Scientist: The target is a pentapeptide repeat-containing protein from Rhodobacterales: MNLLAGIYVVSAFLGGQSGLTISNDLGKSLEYSGEVANLINVGGANITEENVTGANFAGQNLSGAIIARSNATGADFSGANLSGATLDASNFTGANFAQANLTGATINSSNMTGAIFTGACLEGITIFASNFAETDLTNANLTGAEMQYTNLDTADMTGVVRDGNC

The starting minibinder is: MSDSEKREILEKLVAEINRQIVETLSRFEKGEIGVEDLKKFLKKLKDAFAEFLSQEFVKRDPIYAGYLQNLYDNYKGILESYMRR

Structure prediction before any mutation:
Amino acid sequence: MNLLAGIYVVSAFLGGQSGLTISNDLGKSLEYSGEVANLINVGGANITEENVTGANFAGQNLSGAIIARSNATGADFSGANLSGATLDASNFTGANFAQANLTGATINSSNMTGAIFTGACLEGITIFASNFAETDLTNANLTGAEMQYTNLDTADMTGVVRDGNC
Amino acid sequence: MSDSEKREILEKLVAEINRQIVETLSRFEKGEIGVEDLKKFLKKLKDAFAEFLSQEFVKRDPIYAGYLQNLYDNYKGILESYMRR
């Protein structure tokens, strides 16, 4: 099946079918209006279809969080706990993950262009179909990381650790 | 169109593109197809997103349009990286 035909099938499907969806509505919606968003320090947060551009999540407990279909351009996750989080189909262009814990996280179909991972723990991370061009991965720990169909063009990998615990 | 219907469209779009990414890029890595085939795939992707962005329910929702534009930018960057190999 070619890509164009698949997209037409999806469009026709939605026009002729009930909008049944199964979604996790337990997370909080955050709206960014050009200023720092109010943060809730709750593990398992669900940020879906939200505009959190430039939002401040620094140091927050976001373990197991789902960030999906969201705009997190320039958001600050520095020092945050994102262990086991799922970052899906989202924009993290220029986002700051310096010193963040991403142990065992999953990044899928997400744009990370220019994101900062300086000193981040990416131990055991799974990355799929995601753009990591121009990222700063200096001193990040990539032990056990799995990456498939990922663009790493011009990423700075100076000092990356591949054989040690965070 | 409801937010749940828009979510379902995005989820199905991502799943289908990921399936075609796996199929196309694995064949490229095996040497079964070449750069010209990747250019054709990117052209089809561009045309599909352009059609989606032209839909009235998308034009009325700039946030949703932004998600579509970002998805395209992500996949375009990956495909172009493979074309440079």
């Amino acid at each position: 099946m070619n890509l164009l035909a698949g997209i037409y099938v999806v469009s026709a499907f939605l026009g002729g079918q009930s909008g049944l969806t199964i979604s996790n509505d337990l997370g909080k919606s955050l709206e960014y209006s050009g200023e720092v968003a109010n943060l809730i320090n709750v593990g398992g947060a669900n940020i879906t279809e939200e505009n959190v551009t430039g939002a401040n999540f620094a140091g927050q407990n976001l373990s197991g969080a789902i960030i999906a279909r969201s705009n997190a351009t320039g958001a600050d996750f520095s020092g945050a706990n994102l262990s086991g989080a799922t970052l899906d189909a989202s924009n993290f262009t220029g986002a700051n993950f310096a010193q963040a814990n991403l142990t065992g996280a999953t990044i899928n179909s997400s744009n990370m262009t220019g994101a900062i991972f300086t000193g981040a723990c990416l131990e055991g991370i799974t990355i799929f179909a995601s753009n990591f061009a121009e990222t700063d991965l200096t001193n990040a720990n990539l032990t056990g990381a799995e990456m498939q169909y990922t663009n790493l063009d011009t990423a700075d990998m100076t000092g990356v650790v591949r054989d040690g615990n965070c | 169109m409801s937010d749940s219907e828009k979510r379902e469209i995005l989820e199905k779009l991502v799943a289908e593109i990921n399936r075609q990414i796996v199929e196309t890029l694995s064949r490229f890595e095996k040497g079964e197809i070449g750069v010209e085939d990747l250019k054709k795939f990117l052209k089809k992707l561009k045309d599909a997103f352009a059609e989606f962005l032209s839909q009235e329910f998308v034009k009325r929702d700039p946030i949703y349009a932004g998600y579509l534009q970002n998805l395209y930018d992500n996949y375009k960057g990956i495909l172009e990286s493979y074309m440079r190999r």

Colleague: All structures and outcomes here are computed predictions, with no experimental measurement behind them.

Scientist: What does V14->K do in the binder's first helix?

Colleague: The mutant is predicted to bind more weakly. Valine only grazes target A89 and S109. Lysine rests against S109 and forms a salt bridge with target D88, but binder E11 now lies near that same negative charge, and binder L71 loses contact with target A89. Those costs may outweigh the bridge, and V14 stays.

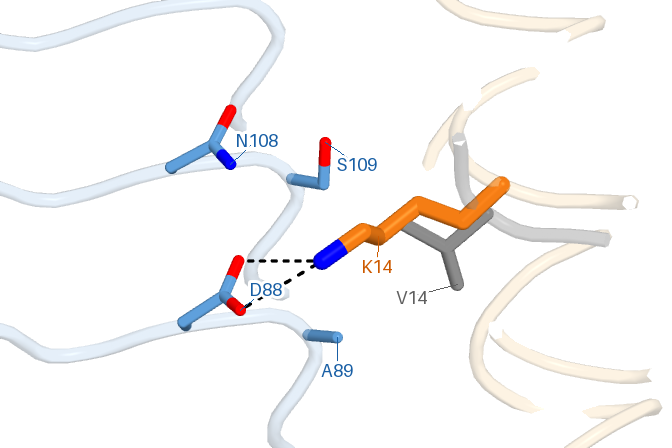
V14->K, with the old side chain gray, the new one orange, and target D88, A89, N108 and S109 blue. The close-ups each come from a single predicted structure, whose polar contacts are dashed; the text follows the consensus of the predictions, so the two can differ.

Scientist: And I78->K, in the fourth helix?

Colleague: Predicted affinity falls sharply, so I78 stays. Isoleucine fits against target A129 and S130, while the mutant cannot be placed reliably on the target. Burying a charge in place of a hydrophobic side chain is probably costly here.

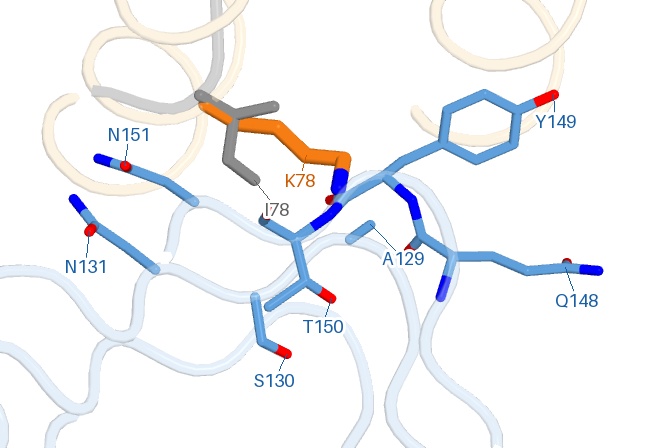
I78->K laid onto the earlier pose, near target A129, S130 and Y149.

Scientist: What about R7->K, in the first helix?

Colleague: Predicted binding is essentially unchanged. The pose shifts and the salt bridge to target E49 disappears, but lysine still lies against target E49 and R69. That bridge seems to add little, and the working design keeps R7.

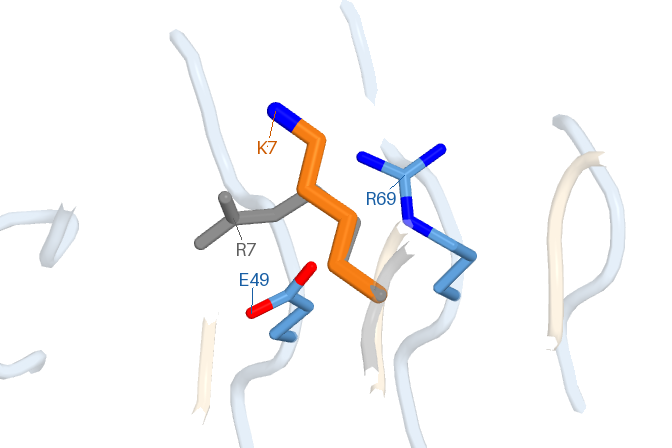
R7->K beside target E49 and R69, with the old binder laid onto the new pose.

Scientist: And its neighbor, E8->A?

Colleague: Predicted affinity holds steady. Neither side chain makes lasting contact with the target, which may be why. The edit is not kept.

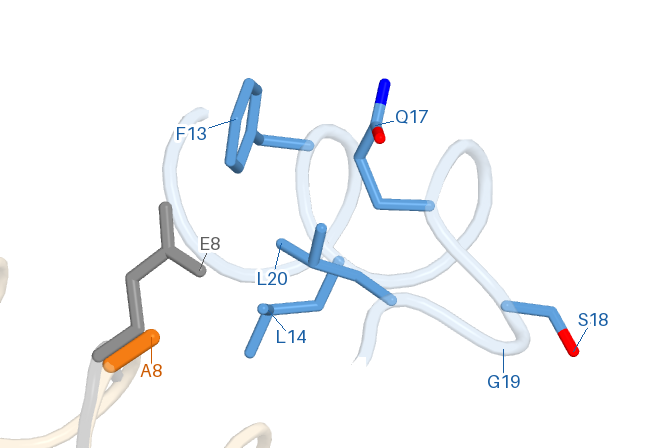
E8->A, shown with target F13, L14 and Q17.

Scientist: How does R84->V fare, at the end of the fourth helix?

Colleague: Predicted binding is reduced, so R84 remains. Arginine forms a salt bridge with target D153, which valine only brushes. The pose shifts, bringing binder I78 against target N131, while binder S81 loses its hydrogen bonds to target N151 and D153. This mutant alone cannot show which change is responsible.

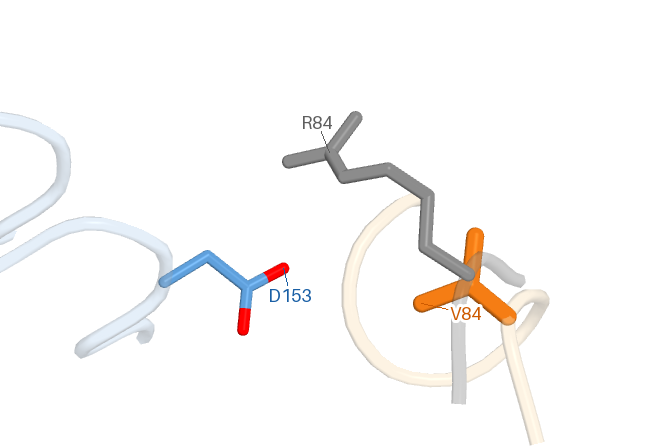
R84->V beside target D153.

Scientist: What happens with I21->F, in the first helix?

Colleague: This mutant is predicted to bind more tightly and becomes the working design. Isoleucine leans on target Y149, whereas the larger phenylalanine meets target A129 in a shifted pose. Binder E29 now reaches Y149, and binder I63 meets target E49. The new fit apparently outweighs its costs: binder D61 approaches the like-charged E49, and binder R7 and L10 lose their packing against the target.

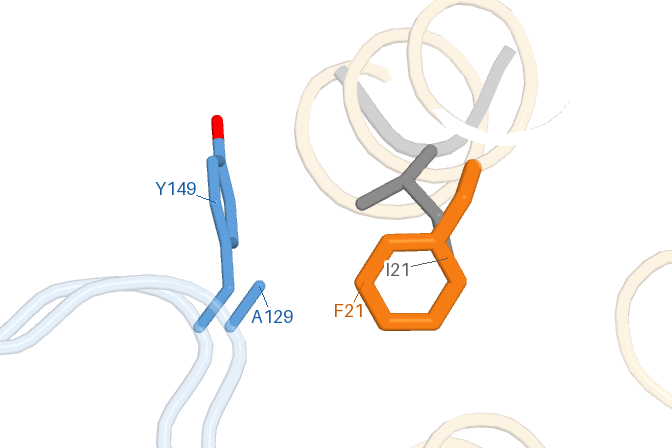
I21->F with target A129 and Y149, the old binder laid onto the new pose.

Scientist: What does V14->K do with F21 in place?

Colleague: Predicted affinity drops steeply, and V14 stays. Valine has no stable contact here, while lysine again pairs with target D88 and touches target S109. The pose moves, restoring contacts from binder R7, L10 and E11 to target R69 but losing those just gained by binder E29 and I63. Lysine may pull the binder out of the fit that F21 favors.

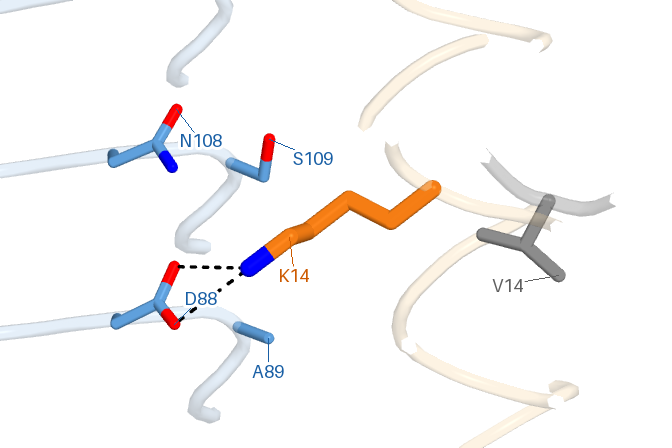
V14->K near target D88 and S109, with the old binder laid onto the new pose.

Scientist: And L13->Q, next door?

Colleague: Predicted affinity rises, so Q13 joins F21 in the working design. Leucine rests on target V10, whereas polar glutamine has no regular partner. The pose shifts, and binder E11 regains a salt bridge with target R69. Releasing the V10 contact may let the binder settle better, though the contacts do not establish the cause.

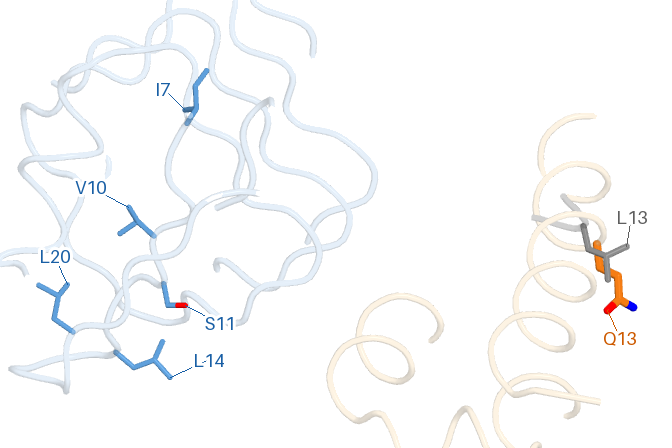
L13->Q, shown with target I7, V10 and L14.

Scientist: What about N18->G, further along that helix?

Colleague: Predicted binding is about the same. In this pose asparagine only skims target S109, so glycine, which makes no lasting contact, probably gives up little. N18 is retained.

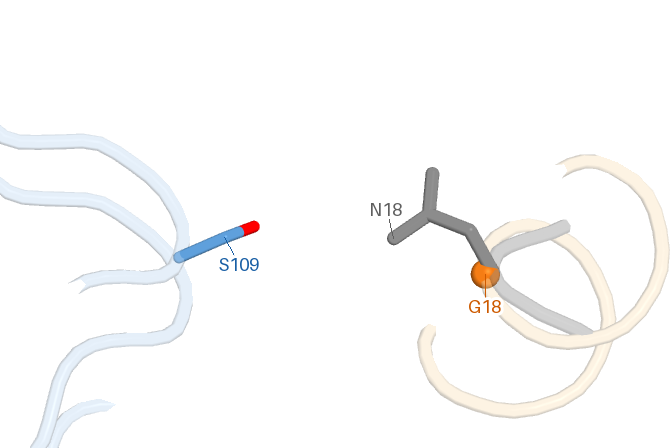
N18->G near target S109.

Scientist: And S26->K, also in the first helix?

Colleague: There is no real change in predicted affinity. Serine and lysine both just graze target Y149, so the longer chain finds no new partner. S26 stays.

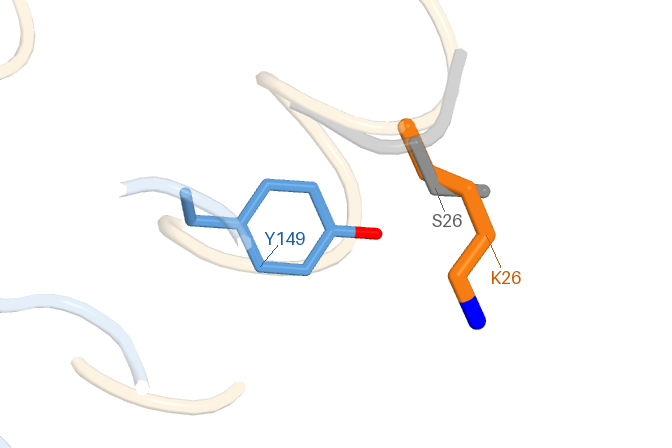
S26->K beside target Y149.

Scientist: How about E11->V, earlier in the helix?

Colleague: The mutant is predicted to bind about as tightly, and E11 stays. The salt bridge to target R69 goes, and valine finds no steady contact, while binder I63 gains packing against target E50 and N51. Either that compensates or the bridge is worth little.

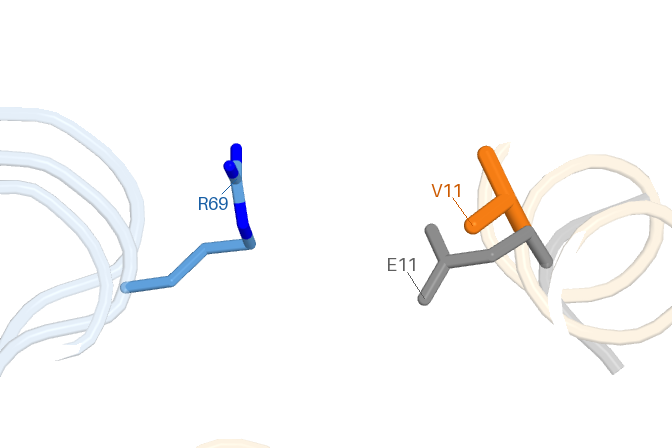
E11->V near target R69.

Scientist: What does S26->D do?

Colleague: It leaves predicted binding much as it is, and is not kept. Like serine, aspartate only brushes target Y149. With either charge tolerated, this position looks peripheral.

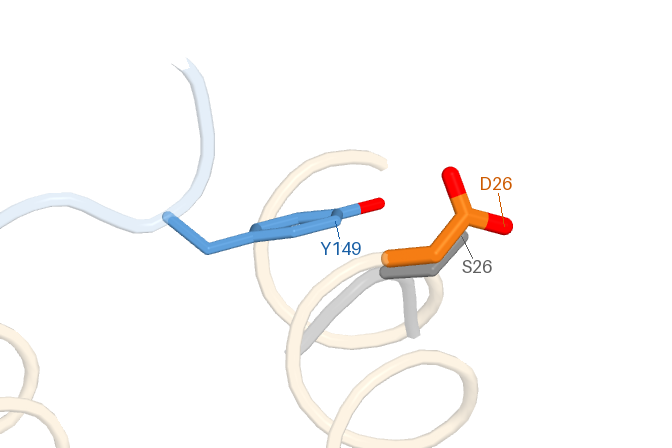
S26->D beside target Y149.

Scientist: And R84->D, back in the fourth helix?

Colleague: Predicted affinity is roughly unchanged, and R84 remains. Aspartate makes no stable contact, the bridge to target D153 is gone, and binder S81 loses its hydrogen bonds to target N151 and D153. Valine loses the same bonds in the starting design, so their loss alone cannot explain its weaker predicted binding. The different background may matter.

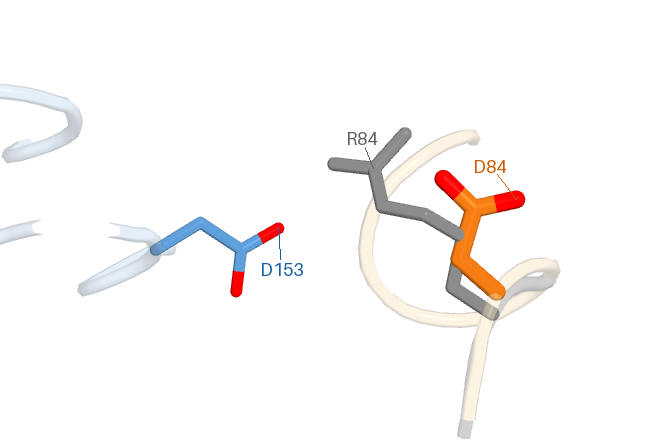
R84->D near target D153.

Scientist: What about F52->N, in the second helix?

Colleague: Predicted binding stays level. Neither residue engages the target consistently, so the interface appears indifferent. That says little about the binder's own stability, and F52 stays.

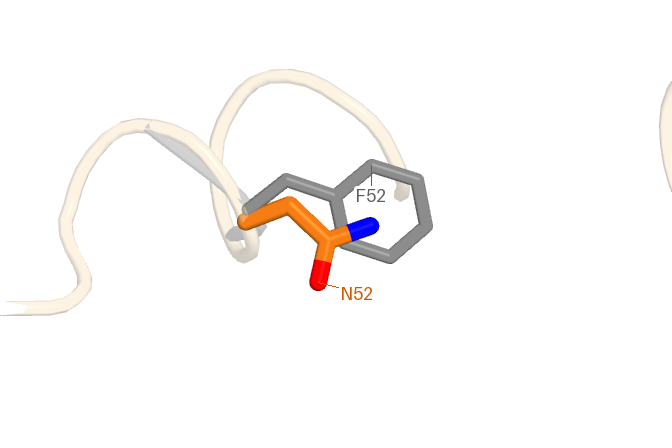
F52->N, with no target residue close enough to be drawn.

Scientist: And R85->K, at the binder's tail?

Colleague: Predicted affinity hardly moves. Arginine only glances off target T150, and lysine has no lasting contact, so little seems at stake. The edit is not kept.

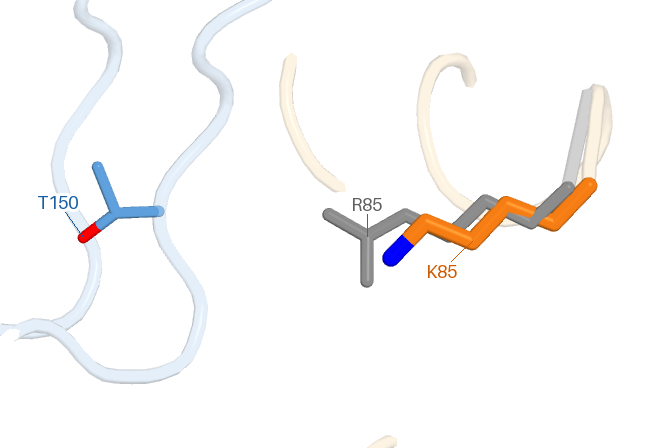
R85->K near target T150.

Scientist: Which design comes out best overall?

Colleague: The one carrying I21->F and L13->Q. It is predicted to bind far more tightly than the start, with a confidently modelled interface.

Its sequence is: MSDSEKREILEKQVAEINRQFVETLSRFEKGEIGVEDLKKFLKKLKDAFAEFLSQEFVKRDPIYAGYLQNLYDNYKGILESYMRR

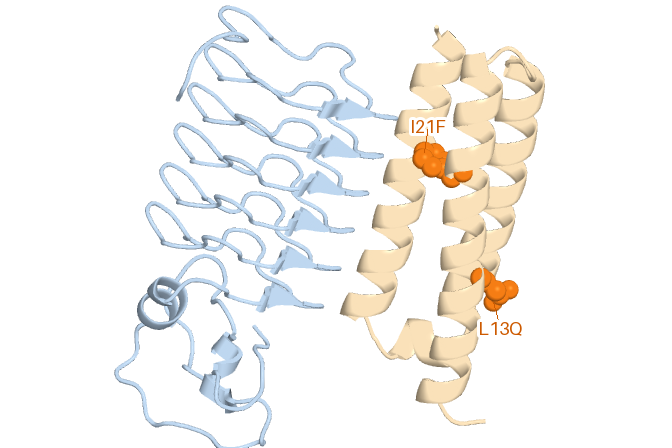
The final complex, with the target pale blue, the binder pale orange, and the side chains from L13->Q and I21->F as orange spheres.

Scientist: So what does this target want from a binder?

Colleague: The predictions favor two helices combining hydrophobic packing with neutral hydrogen bonds. They prefer hydrophobic isoleucine to lysine at binder position 78, against target A129 and S130. They also favor an aromatic ring at 21 and polar glutamine at 13, both perhaps acting through the pose, since neither holds a firm target contact in the final model.

Binder V22, L25, E29 and Y82 gather around target Y149, and binder Y67 lies against target R69 and A89. Binder N70 and N74 hydrogen-bond to the backbone of the target's loops. That suggests side chains with packing surface at the former positions and amides at the latter two, though no edit tests them.

The predictions disfavor lysine at binder positions 14 and 78, and valine at 84 in the starting design. Individual salt bridges from binder positions 7, 11 and 84 can be lost with little predicted effect, and gaining one at 14 accompanies weaker predicted binding, so the overall fit of the helices appears to matter more than any single charge pair.